# Side-chain replacements in a nanobody modelled against a Cupriavidus surface protein

A tryptophan on a β-strand, with a helix bearing leucines and an isoleucine nearby, marks the site examined here. The target was an RT0821/Lpp0805 family surface protein from Cupriavidus, possibly a single domain of it, and the binder was a 124-residue nanobody (VHH). All structures and effects on binding were computed, not measured.

Target sequence: MNKAEKDELLRAINTLLDNGKDRTAAPWNYPAKGSRKEIKGTLTPLKTKTDQGQSCRQLNVRLQRAQQSGNWTGWFCKQSDGRWLSRSVSRD

Starting nanobody: QVQLVESGGGLVQPGGSLRLSCAASGFTLSTYNMGWFRQDPGKEREFVAALNGIDGSAAYADSVKGRFTISRDNAKNTLYLQMNNPKPEDTAVYYCARELFPGGEVPELFFAYWGQGTQVTVSS

Residues are numbered sequentially along each chain, without an antibody numbering scheme. The target's tryptophan, Trp72, and the strand residues Val61 and Phe76 formed a hydrophobic surface with Leu10 and Ile13 of the helix. The site also included the polar strand residues Gln68, Ser69 and Asn71, the helical Lys6 and the terminal Met1. The starting nanobody engaged it through CDR3 and the adjoining framework residue Trp114.

Each mutant was built from and compared with the best design up to that point, termed the reference. Replacements were always in the nanobody.

## 1. Threonine in place of Ala58

Threonine in place of Ala58, in CDR2, left the ranking essentially unchanged. Neither residue made a steady contact with the target, so the added hydroxyl and methyl groups had no evident partner there. The starting design remained the reference.

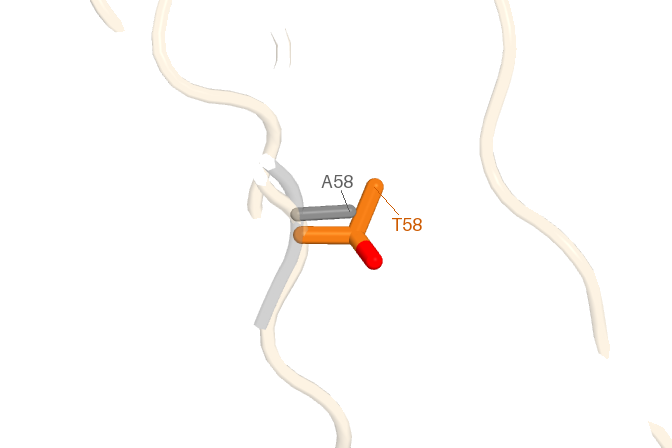
Threonine in place of Ala58, with no target residue near enough to draw; close-ups show the old side chain in gray, the new in orange and target residues in blue. These views use one predicted model apiece and draw its polar contacts as dashes; only those that persist from model to model count as bonds in the text.

## 2. Tryptophan in place of Tyr113

With tryptophan in place of Tyr113, in CDR3, the mutant ranked worse and was not kept. Both rings lay against the target's Lys6, whose long aliphatic stem suits an aromatic partner. Elsewhere, the hydrogen bond from nanobody Glu108 to target Gln68 disappeared, suggesting that the larger indole shifted the loop slightly.

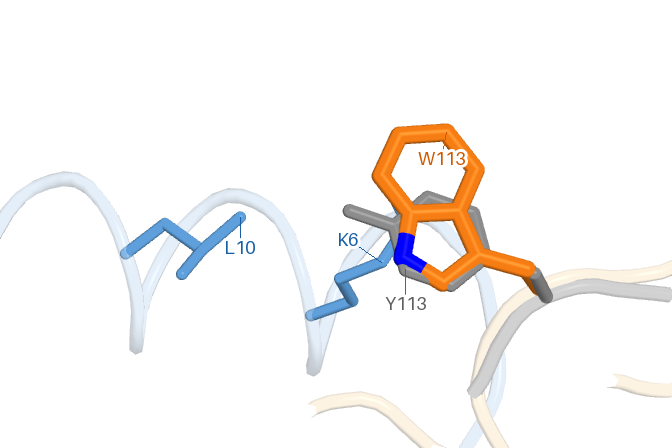
Tryptophan in place of Tyr113, beside target Lys6 and Leu10.

## 3. Alanine in place of Tyr113

Alanine in place of Tyr113 was predicted to destabilize the complex severely and was discarded. The mutant could not be placed on the target with confidence. A methyl group probably could not cover target Lys6 as the ring had. Together with the tryptophan result, this suggested a preference for a ring of about tyrosine's size.

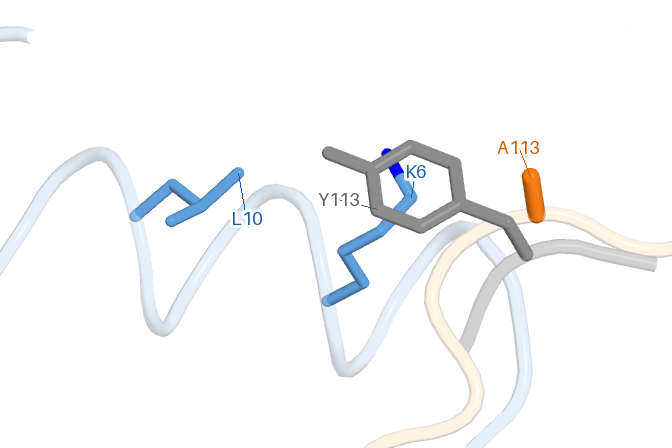
Alanine in place of Tyr113, overlaid on the reference pose, with target Lys6 and Leu10.

## 4. Lysine in place of Leu109

The mutant with lysine in place of Leu109, in CDR3, ranked far worse, and the reference stood. Leucine had rested on the target's Leu63, Gln64, Arg65, Gln68 and Ser69, whereas lysine yielded no reliable binding mode. The likely costs were the loss of compact hydrophobic packing against Leu63 and the arrival of a positive charge near Arg65.

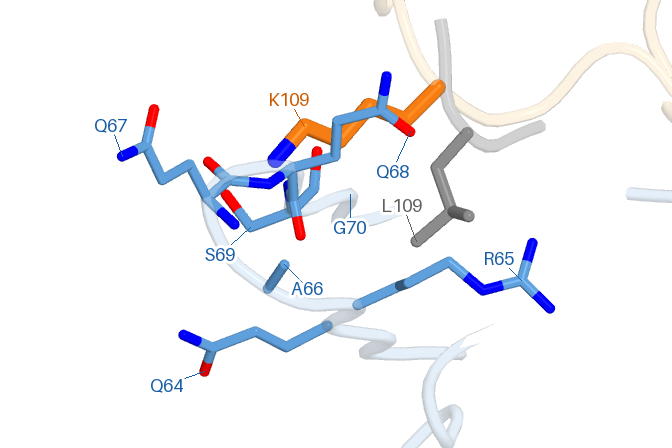
Lysine in place of Leu109, overlaid on the reference pose, with the target segment from Gln64 to Gly70.

## 5. Glycine in place of Glu99

Glycine in place of Glu99, near the start of CDR3, was expected to enhance affinity, and this mutant became the reference. Neither residue steadily touched the target, although nanobody Glu108 now packed against target Gln68 as well as hydrogen-bonding to it. The benefit was presumably indirect: removing a charged side chain and freeing the backbone may have helped the loop settle onto the site.

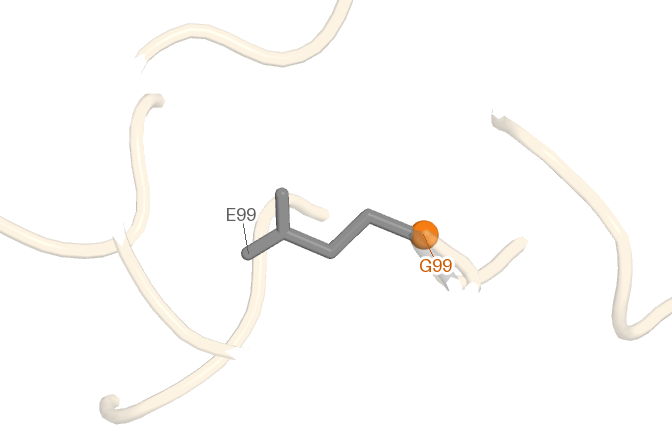
Glycine in place of Glu99, with no target residue close enough to be drawn.

## 6. Leucine in place of Glu108

Leucine in place of Glu108, in CDR3, had no appreciable effect on predicted affinity and was not adopted. Glutamate's hydrogen bond and packing with target Gln68 were both lost, and leucine found no steady contact of its own. The pairing evidently contributed little, as is common for polar contacts that compete with water.

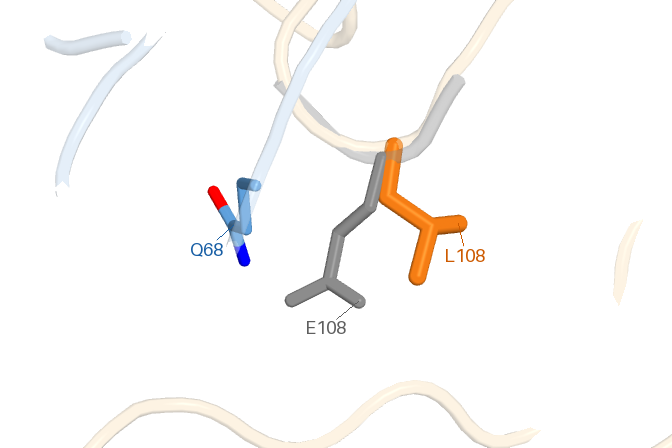
Leucine in place of Glu108, near target Gln68.

## 7. Aspartate in place of Phe111

A large destabilization of the complex was predicted for aspartate in place of Phe111, in CDR3, so the reference was retained. Phenylalanine had engaged the target through a backbone-to-backbone hydrogen bond with Met1, and the mutant's position on the target was uncertain. Aspartate could in principle form the same bond, so the phenyl ring may have mattered for supporting the loop's shape.

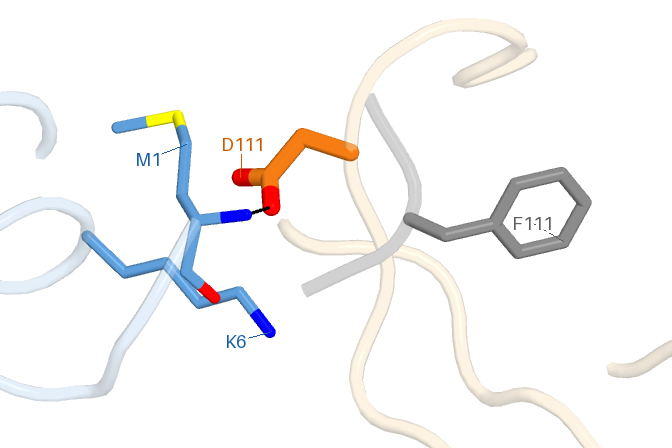
Aspartate in place of Phe111, with target Met1 and Lys6.

## 8. Leucine in place of Pro107

Leucine in place of Pro107, in CDR3, ranked better and was carried forward alongside Gly99. Proline had contacted target Ser69 and Gly70, but leucine contacted only Gly70, and nanobody Glu108 ceased to pack against target Gln68. Added contact therefore could not explain the gain. Release from proline's backbone constraint was a more plausible cause.

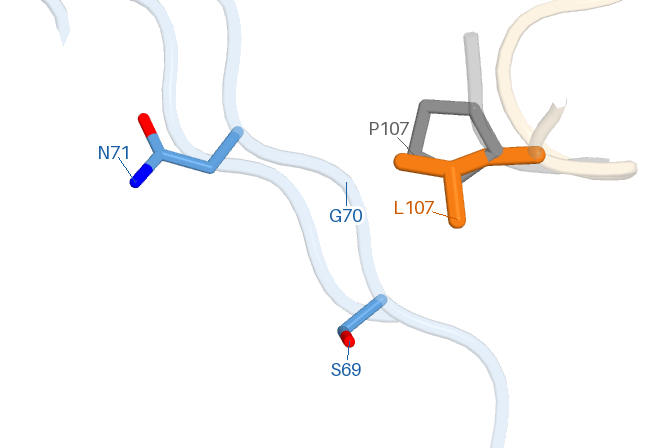
Leucine in place of Pro107, facing target Ser69, Gly70 and Asn71.

## 9. Tryptophan in place of Phe111

Tryptophan in place of Phe111 was expected to reduce affinity sharply and was set aside. The backbone hydrogen bond to target Met1 survived, and nanobody Glu108 regained its packing on target Gln68, but nanobody Ala112 lost contact with Met1. These modest changes hardly accounted for so large an effect. Given the aspartate result, the position appeared to require phenylalanine's particular fit, perhaps within the nanobody itself.

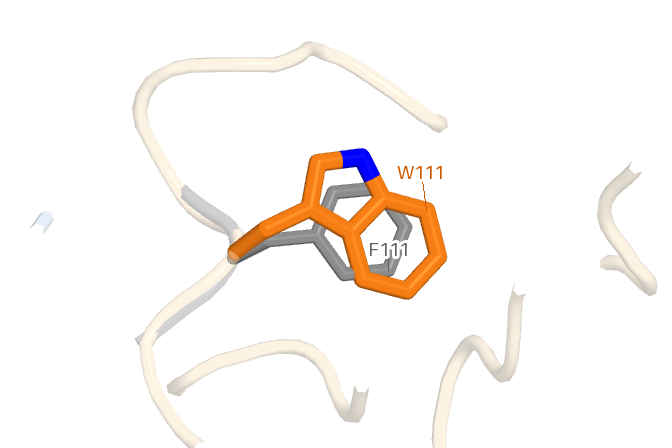
Tryptophan in place of Phe111, with no target residue within drawing range.

## 10. Leucine in place of Glu108, with Leu107 present

Leucine in place of Glu108, now next to Leu107, ranked level with the reference, which was kept. The hydrogen bond to target Gln68 gave way to a glancing contact. That bond thus appeared dispensable in a second sequence background.

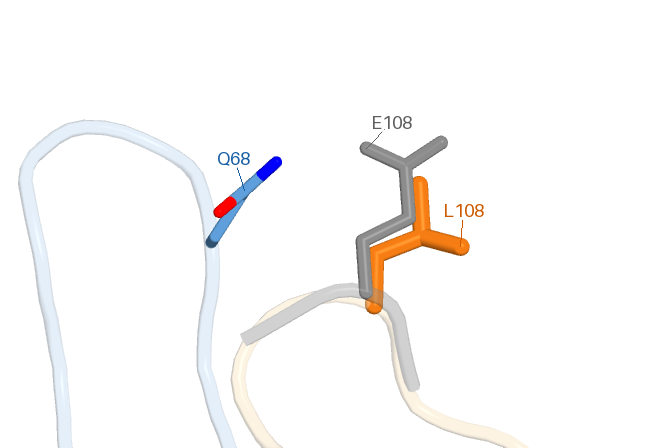
Leucine in place of Glu108, alongside target Gln68.

## 11. Serine in place of Gly53

The predicted stability of the complex was about the same with serine in place of Gly53, and the replacement was not retained. This CDR2 position had no persistent target contact before or after, and it apparently accommodated a small polar side chain.

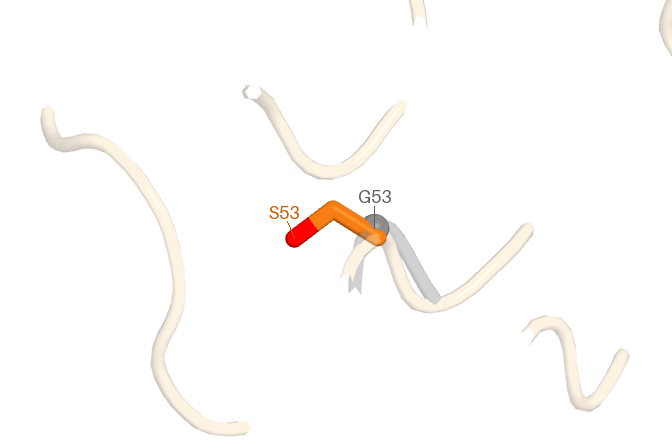
Serine in place of Gly53, with no target residue near enough to show.

## 12. Replacements at positions 55, 58, 107 and 108

This mutant combined serine in place of Asp55, threonine in place of Ala58, glutamate in place of Leu107 and leucine in place of Glu108. It was predicted to stabilize the complex and became the reference, with all four carried forward.

The two CDR2 positions remained without steady target contacts. Glu107 lay against target Gly70, as leucine had, while Leu108 only grazed target Gln68 and gave up the hydrogen bond. The contacts did not explain the improvement. Thr58 and Leu108 had each been neutral alone, but Ser55 and Glu107 were not introduced singly, so no one replacement could be credited.

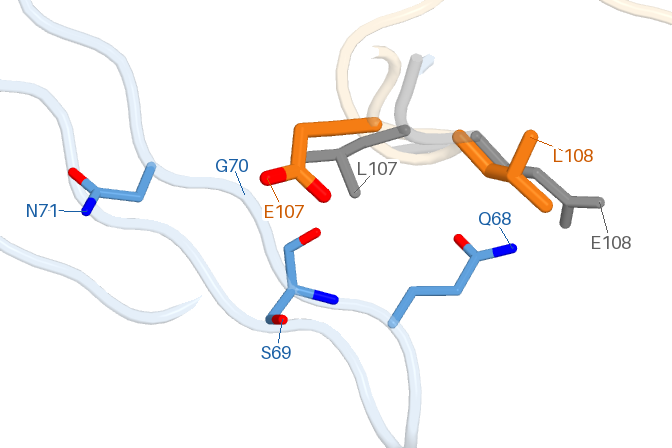
Glutamate in place of Leu107 and leucine in place of Glu108, with target Gln68, Ser69, Gly70 and Asn71.

## 13. Tryptophan in place of Glu107

Tryptophan in place of Glu107 was expected neither to enhance nor to reduce affinity noticeably, so glutamate stayed. Where glutamate had touched only Gly70 of the target, tryptophan spread over Ser69, Gly70 and Asn71 and hydrogen-bonded to the Asn71 backbone. This small-sided, polar stretch of strand seemed to offer little reward for extra coverage.

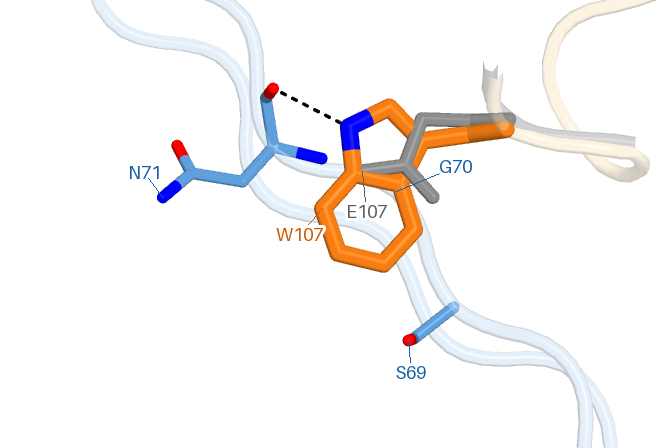
Tryptophan in place of Glu107, over target Ser69, Gly70 and Asn71.

## 14. Proline in place of Glu107

With proline in place of Glu107, restoring the starting residue, the mutant ranked far worse and was dropped. Both residues packed against target Gly70, so the contacts did not distinguish them. As in mutant 8, the result pointed to the backbone: proline restricts rotation and lacks an amide hydrogen, either of which could disfavor the bound loop conformation.

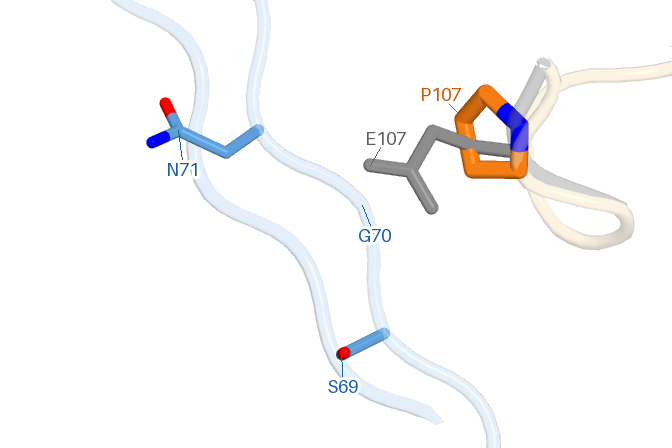
Proline in place of Glu107, beside target Ser69, Gly70 and Asn71.

## 15. Replacements at positions 100, 101, 104 and 110

Isoleucine in place of both Leu100 and Phe101, glutamine in place of Gly104 and lysine in place of Phe110 were introduced together in CDR3. The combination was predicted to destabilize the complex greatly and was not pursued.

In the reference, Leu100 had packed against the target helix at Lys6, Leu9 and Leu10, and Gly104 had just brushed target Trp72. Phe101 had contacted the target's Ile13, Val61, Trp72 and Phe76, and Phe110 its Val61, Leu63, Gly70, Asn71 and Trp72. No dependable pose was obtained for the mutant. Removing two rings and bringing a charge onto this hydrophobic surface was a likely cause, although the individual effects could not be separated.

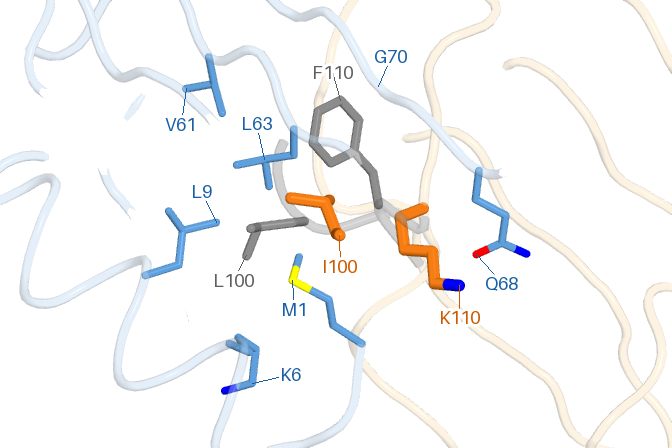
Lysine in place of Phe110 and isoleucine in place of Leu100, overlaid on the reference pose, with target residues including Lys6, Leu9, Val61 and Leu63.

## 16. Tyrosine in place of Glu107

Tyrosine in place of Glu107 made little difference to the ranking, and the reference was unchanged. The ring extended the contact from target Gly70 to Ser69 and Asn71, while nanobody Leu100 lost touch with target Leu9. As with tryptophan, a broader footprint on this strand brought no predicted gain.

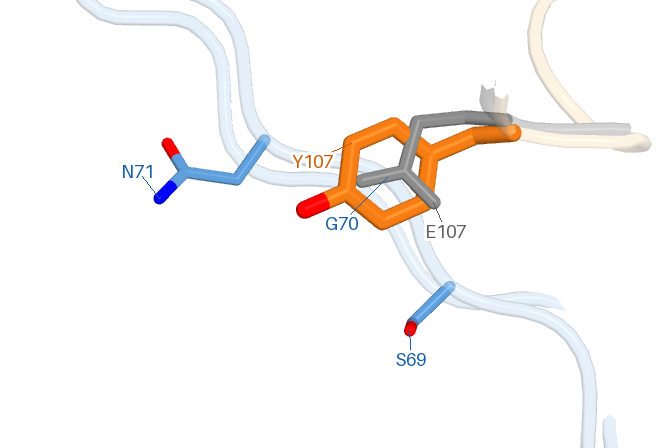
Tyrosine in place of Glu107, against target Ser69, Gly70 and Asn71.

## 17. Replacements at positions 101, 104, 112 and 113

This CDR3 mutant carried glycine in place of Phe101, aspartate in place of Gly104, valine in place of Ala112 and isoleucine in place of Tyr113. A steep reduction in affinity was expected, and none of the replacements was kept.

The mutant had no well-defined placement on the target. Glycine removed the ring that had lain among target Ile13, Val61, Trp72 and Phe76, and aspartate introduced a charge near Trp72. The other two replacements altered residues that had covered target Lys6 and, in the case of Ala112, Met1. Loss of Phe101 or Tyr113 was a plausible cause, but the mutant isolated neither.

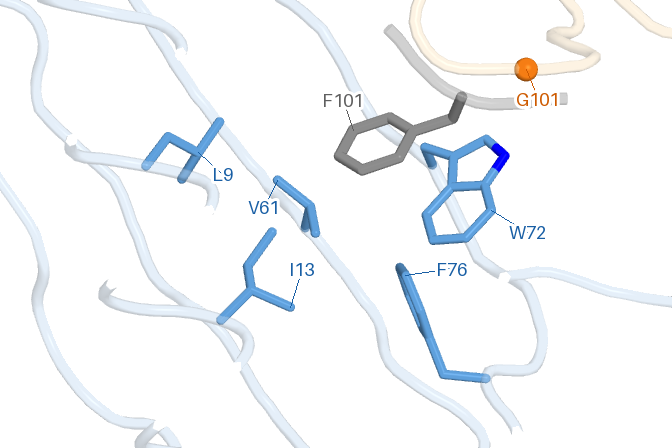
Glycine in place of Phe101, overlaid on the reference pose, with target Leu9, Ile13, Val61, Trp72 and Phe76.

## The best design and the preferences of the site

Mutant 12 was the best design overall. It ranked far better than the starting nanobody, and its interface was predicted with confidence. It differed from the start by Ser55, Thr58, Gly99, Glu107 and Leu108.

Final nanobody: QVQLVESGGGLVQPGGSLRLSCAASGFTLSTYNMGWFRQDPGKEREFVAALNGISGSTAYADSVKGRFTISRDNAKNTLYLQMNNPKPEDTAVYYCARGLFPGGEVELLFFAYWGQGTQVTVSS

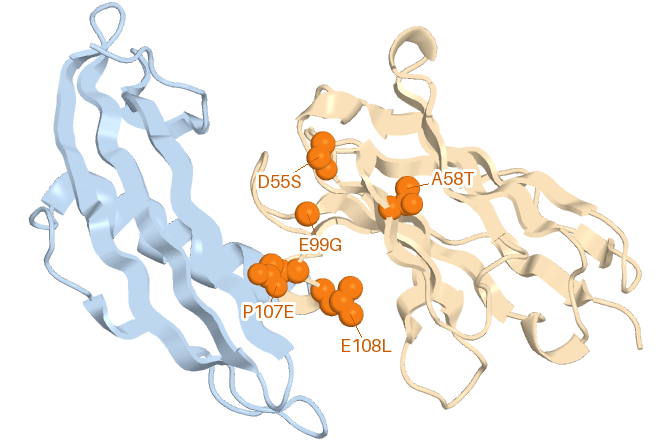
The final complex, with the target in pale blue, the nanobody in pale orange and side chains that differ from the start as orange spheres.

The predictions favored a CDR3 that covered the target's hydrophobic surface with nonpolar side chains. Nanobody Phe101 and Phe110 both met target Val61 and Trp72, and Leu100 lay on the helix, although these three were replaced only in combinations. Single replacements supported leucine at position 109 against target Leu63, tyrosine at 113 against target Lys6, and phenylalanine at 111. Hydrogen bonds involving backbone atoms linked nanobody Pro102 to target Trp72, and Phe111 and Trp114 to target Met1.

The modelled gains came from outside this core, with glycine favored at position 99 and a residue other than proline at 107. Position 107 accepted aliphatic, acidic and aromatic side chains, and position 108 did not need its hydrogen bond to target Gln68. The predictions argued against proline at 107, lysine at 109, aspartate or tryptophan at 111, alanine or tryptophan at 113, and combined changes that stripped aromatic rings from the surface around target Trp72.